The target is a bacterial zinc finger CHC2-type domain-containing protein.

Target sequence: MSKSIQEALLDLKARQEAGEKMPCPRCGRDTMKPDLHTNALSRHADGIYVCDDCGTAEAMLDFMRNPLPLECWAQFREGEATADFKAVPGEEALKTIKAEHVPRLIRIFQQWKAGTDFKALRIAAMKECPGLTQIWEEPFQALYTVADGEIVIRFRQNNDAVEVAADHLTKAK

Starting binder: NSLLSSASARDYRAFLFRISALLDLQPPGVTAAQVEEVKRLTAEEVREAMEAGEPYHEANPRLLDFVLERLRDAVAANQ

Co-folded model of the target and the binder:
């Protein structure tokens, strides 16, 4: 039984106010500081705290009029992410991506160093996997689909490291 | 506190990297030269906060407002 996003926001707010420790609701990383109020107050989810990275991203993306939709927040995604993504047209690129390219993408992003933005990593990734379609970009996370539509790849930076998550929509071997 | 913690120092540096990367997305209505000026002014503001020993979490909202105000000023100047 799924909740509306509004119901989920009320639950999330109540849990934070009760002192529940949790990952950052926007990015899903264990980056929330222990004292809730030392974290950033979200501009998109009233009364909700996010980690400092997400707070910074929210402010800047609001200035650019390109906020991350609430449906894409880690707290509100359930592993069925590609239904809301639109692949950029590029039929040859879409046809060349295979699940076997995912380890190469992970390797590229695992070489991330502080001071390198996702733009540089995106260029490298698209060179290695030409069917990669970017859905969303921030300095510390990006979302992609691969050409066959079976894999959504999320990249998240945490200072000195990049974490990679890949969601499969079907059980491909 | 006259001595800034290692964690705060790292957080200030990470903030500068993130702001710079976001500014490189080229905010609408701001020129590339203005982006570089905002980066420079933000680095000065961060340095002053660090020298004052201000913990990062206390400074973060003010620093972010500083950046946004500089961007709004830049947009207004180009009208």
């Amino acid at each position: 039984m799924s909740k509306s996003i509004q119901e989920a926001l009320l639950d999330l707010k109540a849990r934070q106010e009760a002192g529940e420790k949790m990952p950052c609701p926007r990015c899903g990383r264990d980056t929330m500081k222990p004292d809730l109020h030392t974290n950033a107050l979200s501009r998109h989810a009233d009364g909700i705290y996010v980690c400092d990275d997400c707070g910074t991203a929210e402010a800047m993306l609001d200035f650019m009029r390109n906020p991350l939709p609430l449906e894409c927040w880690a707290q509100f995604r359930e592993g069925e992410a590609t239904a809301d993504f639109k692949a950029v047209p590029g039929e040859e690129a879409l046809k060349t991506i295979k699940a076997e390219h995912v380890p190469r993408l992970i390797r590229i992003f695992q070489q991330w160093k502080a001071g390198t933005d996702f733009k540089a990593l995106r260029i490298a990734a698209m060179k290695e996997c030409p069917g990669l379609t970017q859905i969303w970009e921030e300095p510390f996370q990006a979302l992609y689909t691969v050409a066959d539509g079976e894999i959504v790849i999320r990249f998240r930076q945490n200072n000195d490291a990049v974490e990679v998550a890949a969601d499969h929509l079907t059980k491909a071997k | 506190n006259s001595l800034l913690s290692s964690a705060s120092a790292r957080d200030y540096r990470a903030f500068l990297f993130r702001i710079s990367a976001l500014l490189d997305l080229q905010p609408p209505g701001v020129t590339a030269a203005q982006v570089e000026e905002v980066k420079r002014l933000t680095a000065e503001e961060v340095r002053e906060a660090m020298e004052a020993g201000e913990p990062y979490h206390e400074a973060n909202p003010r620093l972010l407002d500083f950046v946004l105000e500089r961007l709004r000023d830049a947009v207004a100047a180009n009208q």

All structures and binding effects here are computed predictions, not measurements.

The first design makes the substitution P61R in the binder's third helix, where the proline has no steady contact with the target. If we introduce it, we see much tighter predicted binding, and this design becomes the reference on which we build. The arginine hydrogen-bonds to the backbone of target L41 and rests against target R43, despite their like charges. The binder also shifts, and its D11 forms a salt bridge with target K33. The long side chain probably supplies an anchor that proline cannot.

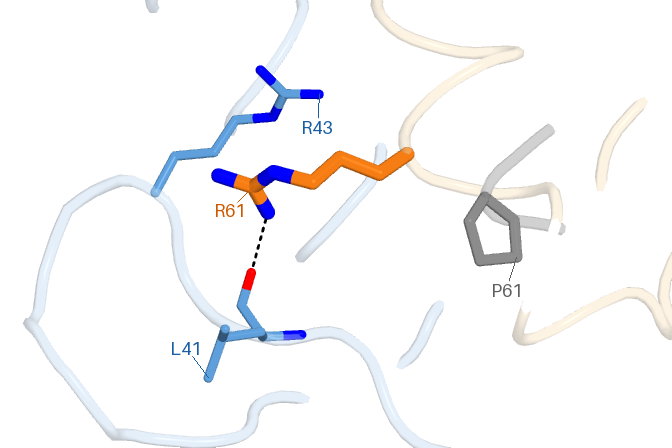
P61R beside target L41 and R43, with the old side chain in gray, the new one in orange and target residues in blue. Throughout, dashed lines are the polar contacts of just the one model drawn; a bond that most other predictions lack is treated as absent in the text.

Next, R61L replaces that arginine, while R18Y replaces one in the first helix that forms a salt bridge with target D53 and hydrogen bonds with target T56 and the D52 backbone. Incorporating both reduces predicted affinity. The tyrosine lies against target D53, T56, A57, P139 and F140, and the leucine finds no steady partner. The new packing apparently cannot repay the lost polar bonds.

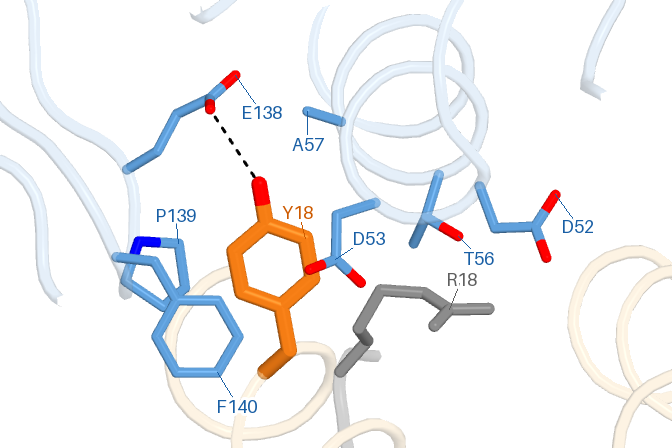
R18Y with target D52, D53, T56, A57, P139 and F140.

L64I and R72E change the third helix, where binder L64 touches target T56 and A59, and binder R72 touches target F63. This pair favors binding in the model and joins the reference. The isoleucine keeps T56, the glutamate only grazes F63, and binder L25 and P28 gain contacts with target M64 and F63, respectively. The contacts do not clearly explain the gain, and neither substitution can take sole credit.

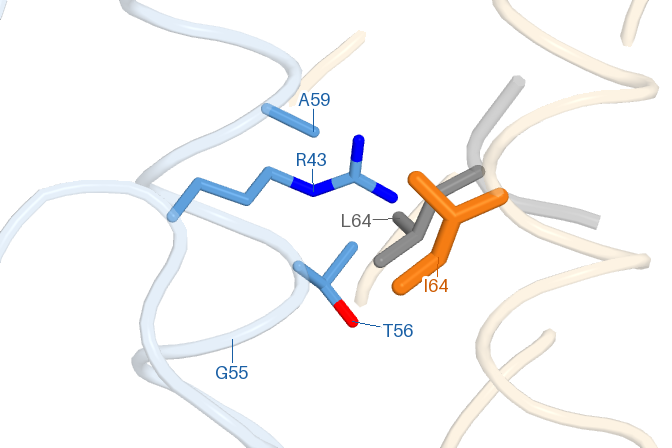
L64I among target R43, G55, T56 and A59.

L22Q puts a polar side chain in place of a leucine that touches target T56, A57, M60 and P139. Should it be made, recognition of the target is expected to continue about unaltered, so the reference stays. Glutamine retains M60 and P139, which may be enough to hold this spot even as a few nearby contacts fade.

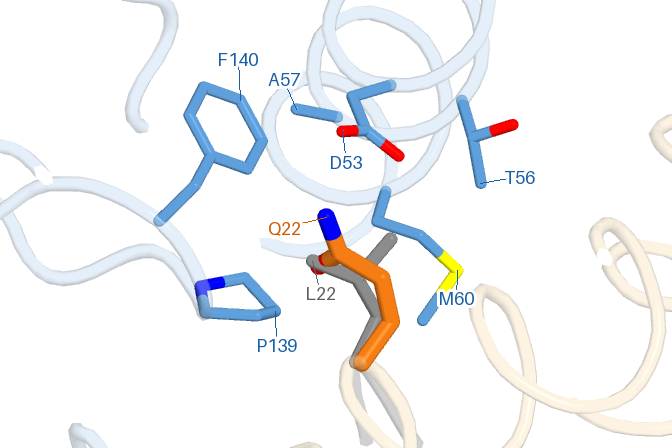
L22Q with target T56, A57, M60 and P139.

R61P restores the original proline, removing the arginine that meets target L41 and R43. With this reversal, the modelled binder ends up binding far worse. Proline again makes no lasting contact, and the bridge from binder D11 to target K33 disappears. This supports the idea that the arginine helps position the whole binder.

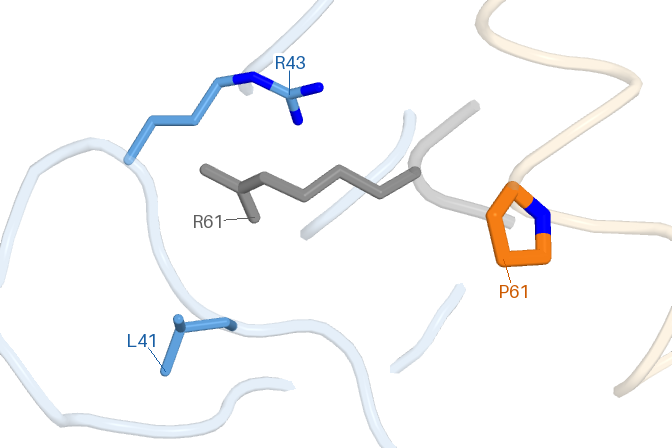
R61P beside target L41 and R43.

Binder L68, in the third helix, sits against target A59 and F63. If we introduce L68T, we see much looser predicted binding. Threonine only brushes those two residues. It is shorter and more polar than leucine, so it probably leaves this hydrophobic patch poorly covered.

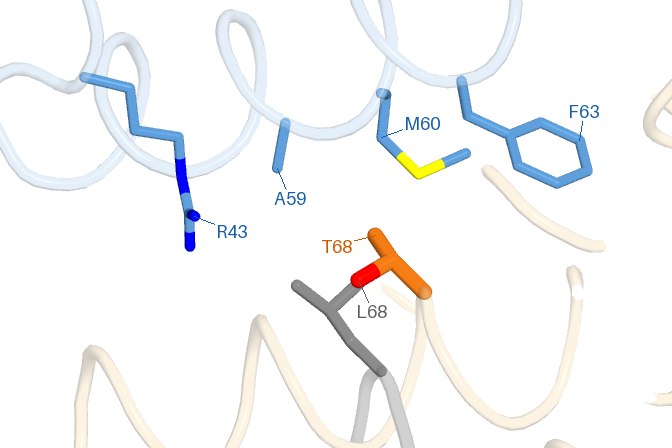
L68T with target R43, A59, M60 and F63.

D11W and F15S alter the first helix, where the aspartate pairs with target K33 and the phenylalanine lightly touches target T56. Incorporating them sharply reduces computed affinity. Neither new residue holds a contact, and binder R18 and R61 lose their hydrogen bonds to target T56 and L41, respectively. The missing salt bridge is a plausible cause, though losing the aromatic ring at position 15 could also matter.

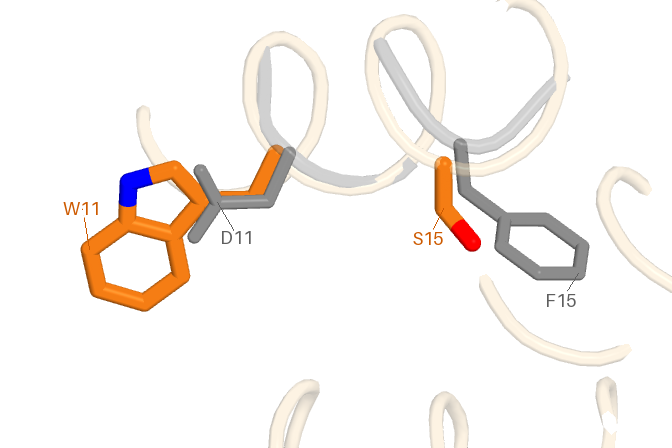
D11W and F15S, with the old binder laid onto the new pose and no target residue near enough to draw.

P27K changes a binder loop proline resting on target F63 and M64, while H57Q changes a third-helix histidine touching target T38. Together they strongly disfavor predicted binding. Neither replacement engages the target steadily, and the binder shifts, losing its bridge to target K33. A flexible, charged lysine likely suits that nonpolar surface less than a compact proline, but the two effects cannot be separated.

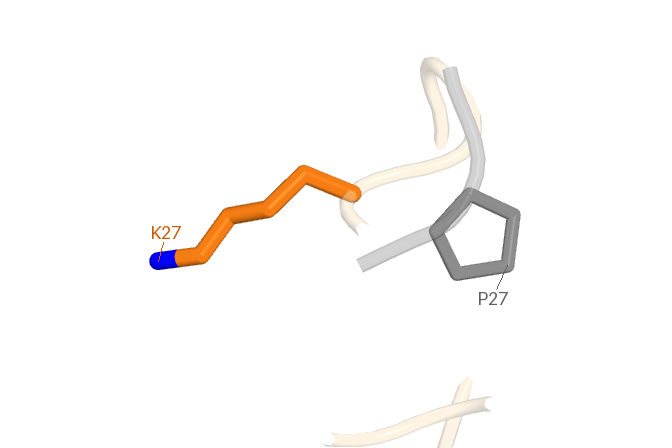
P27K, with the old binder overlaid on the new pose and no target residue within drawing range.

D11E lengthens the binder's partner for target K33, and N60V replaces a third-helix asparagine that skims target D52. Should both be made, recognition is predicted to deteriorate greatly. Glutamate keeps the salt bridge, but valine has no steady contact, binder R18 loses its hydrogen bond to target T56, and binder I64 loses its packing there. Preserving the charge is evidently not enough here, although either substitution could be responsible.

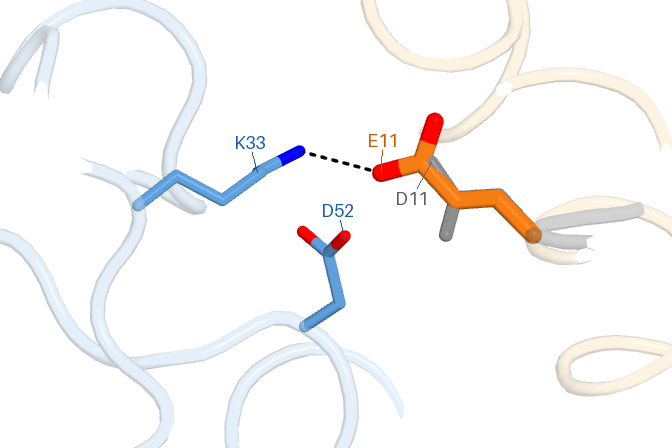
D11E near target K33 and D52, with the old binder laid onto the new pose.

L23R and L71R replace leucines in the first and third helices. Both touch target M60, and the second also touches target F63. As for this pair, the binder ends up binding far worse in the prediction. No reliable bound arrangement emerges, so there are no new contacts to read. Burying charges against methionine and phenylalanine is probably too costly.

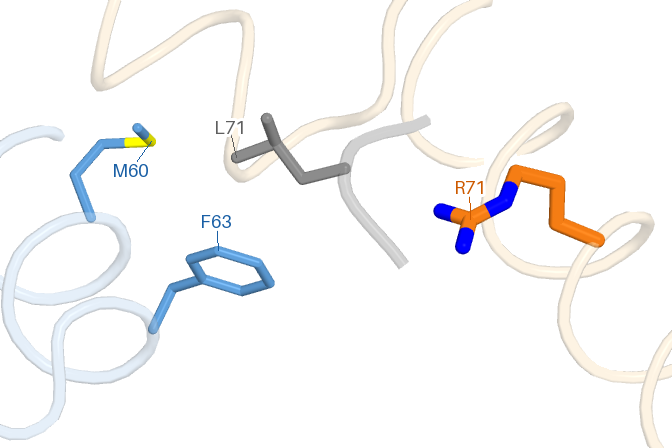
L71R near target M60 and F63, with the variant laid onto the earlier design's pose.

Binder I64 rests against target T56. If we introduce I64F, we see much looser computed binding, and the binder cannot be placed with confidence. Since both leucine and isoleucine fit here, the likely problem is a rigid ring too bulky for the space.

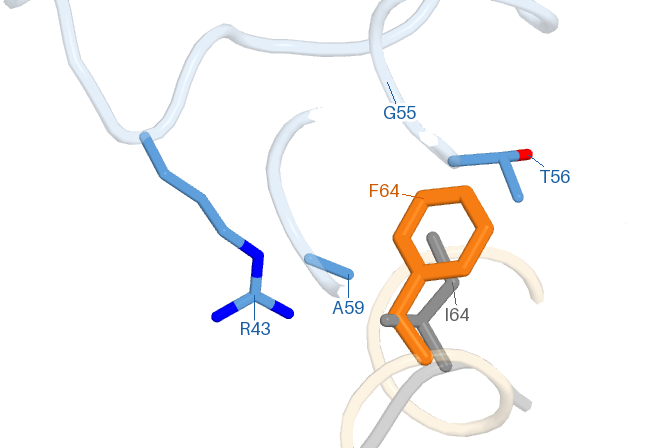
I64F among target R43, G55, T56 and A59.

R18L and R61D replace the arginine that binds target D52, D53 and T56 and the one that reaches target L41 and R43. Incorporating them greatly reduces predicted affinity. Leucine still touches D53 and T56 but cannot form the polar bonds, and the binder shifts. Aspartate might seem a natural partner for target R43, yet it makes no steady contact. Reach and hydrogen bonding may matter more there than opposite charge.

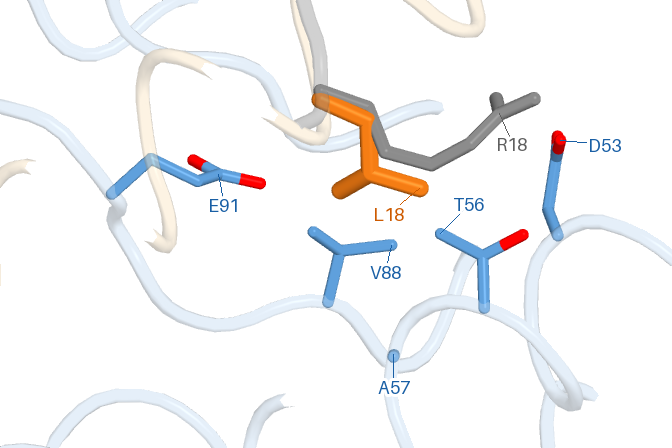
R18L with target D53, T56 and A57, the old binder overlaid on the new pose.

L68W enlarges a leucine touching target A59 and F63, while L71A shrinks one touching target M60 and F63. These substitutions within the binding region strongly disfavor modelled binding, leaving no trustworthy picture of the complex. Extra bulk on one helical turn apparently cannot replace what is removed from the next.

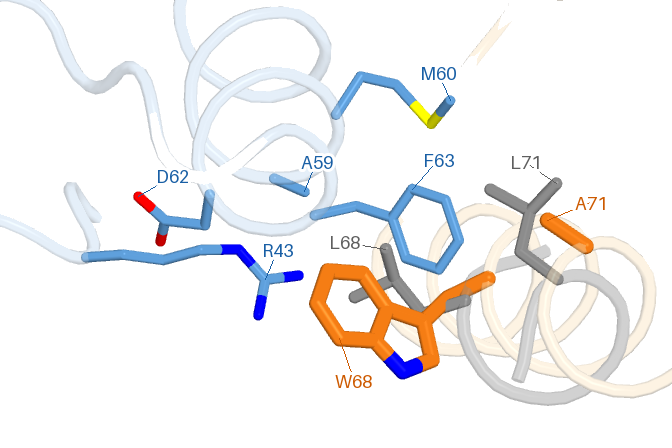
L68W and L71A with target A59, M60, D62 and F63.

L22F and L25I change the first helix, where binder L22 touches target T56, A57, M60 and P139, and binder L25 touches target M64 and E137. Should both be made, recognition is expected to improve, and this design becomes the reference. Phenylalanine spans target T56, A57, M60, L61 and M64, while isoleucine only grazes M64. The ring's broad hydrophobic coverage is a plausible explanation, though neither substitution is tested alone.

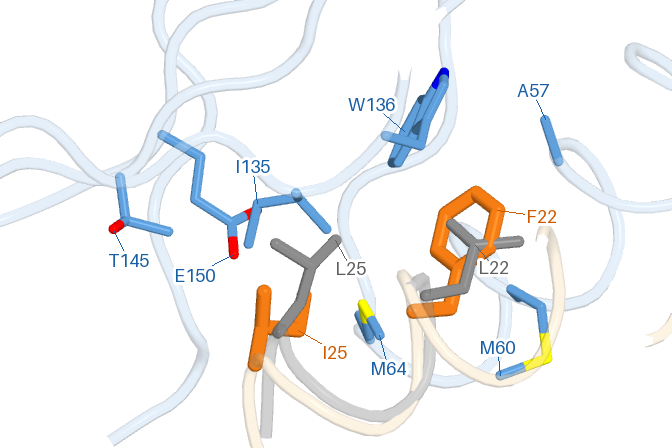
L22F and L25I near target A57, M60 and M64, with the old binder laid onto the new pose.

H57S and R61P remove the histidine on target T38 and the arginine on target L41 and R43. As for this design, it ends up binding far worse in the model. Serine has no steady partner, and proline scarcely reaches R43. Binder E58 now meets target A40 and the like-charged D52, probably a poor exchange for the backbone hydrogen bond.

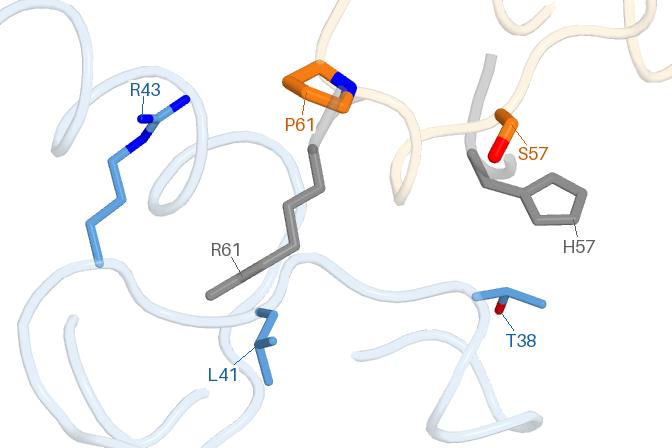
R61P and H57S with target T38, L41 and R43.

L68W now comes alone, replacing the leucine on target A59 and F63. If we introduce it, we see looser predicted binding. Tryptophan keeps both contacts and adds target D62, so lost contacts do not explain the result. Taken with L68T, it suggests that this site prefers leucine's size and shape.

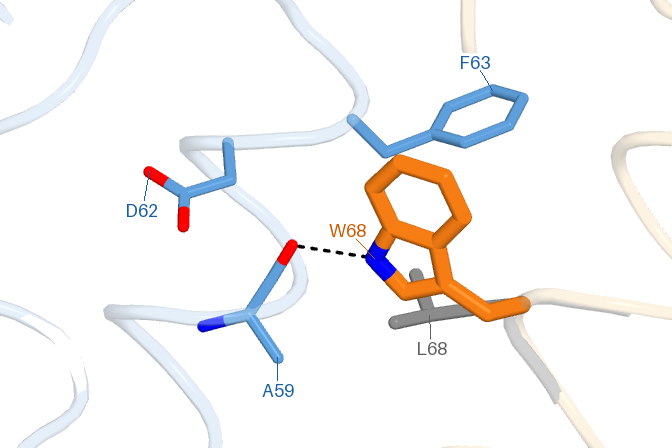
L68W beside target A59, D62 and F63, with the old binder overlaid on the new pose.

I19F enlarges a first-helix residue lying on target T56 and M60, and P27A trims the loop proline on target F63 and M64. Incorporating the two reduces computed affinity. Phenylalanine only skims T56 and M60, alanine hardly reaches F63, and binder L68 loses F63 too. The original shapes seem to fit more closely, and contacts gained elsewhere do not compensate.

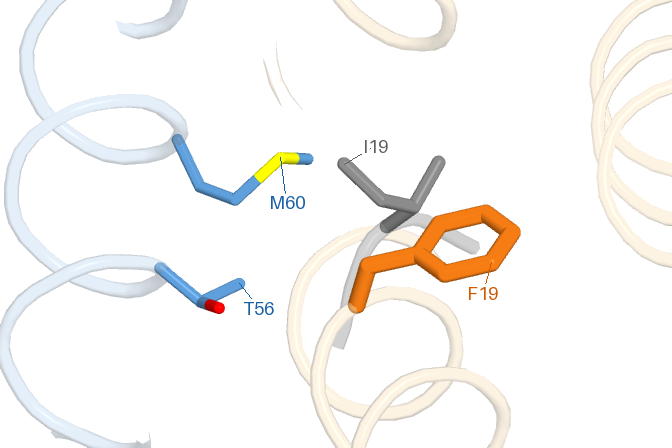
I19F beside target T56 and M60.

I19Y replaces the same isoleucine on target T56 and M60, while F22L removes the ring spanning the target helix from T56 to M64. The combination strongly disfavors predicted binding. Tyrosine makes no steady contact, and leucine covers only target T56, M60 and P139. Leucine served at position 22 in earlier references, so suspicion falls partly on the aromatic ring at 19, though it is never tested alone.

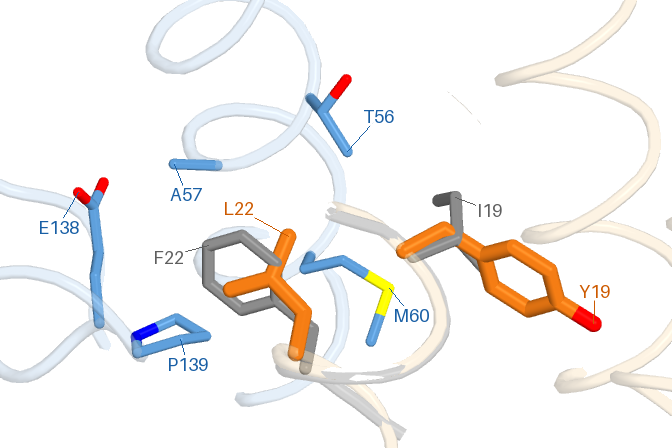
F22L and I19Y with target T56, A57, M60 and P139, the old binder laid onto the new pose.

The best design overall carries L22F, L25I, P61R, L64I and R72E. It is predicted to bind far better than the starting binder, with a confidently modelled interface.

Final binder: NSLLSSASARDYRAFLFRISAFLDIQPPGVTAAQVEEVKRLTAEEVREAMEAGEPYHEANRRLIDFVLERLEDAVAANQ

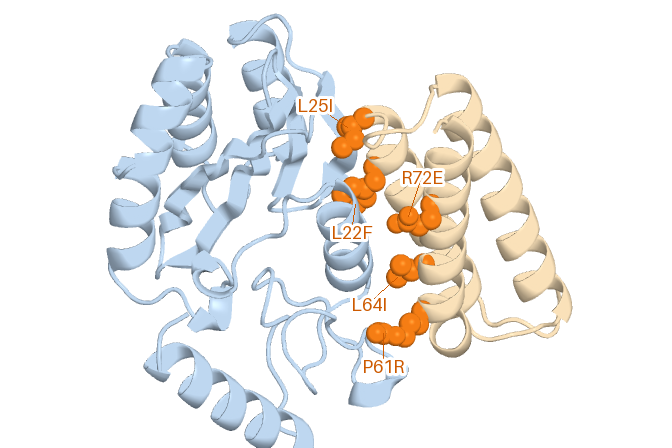
The whole final complex, with the target in pale blue, the binder in pale orange and side chains that differ from the start as orange spheres.

Against this target, the predictions favor a closely fitted hydrophobic face over target T56, A59, M60, F63 and M64. On the binder, that means medium aliphatic side chains at 19, 64, 68 and 71, and proline at 27. Position 22 is more forgiving: it tolerates glutamine and holds phenylalanine in the best design.

They also favor polar anchors beside that face. The clearest is binder R61, which reaches the backbone of target L41. Binder R18 on target D53 and T56, binder D11 on target K33 and binder H57 on target T38 look worth keeping too, though their evidence comes from paired substitutions.

The predictions argue against losing the arginine at 61, placing aromatic rings at 19, 64 or 68, shrinking 68 to threonine, or putting positive charges at 23 and 71 together. On this surface, matching the shape appears to count for more than adding bulk.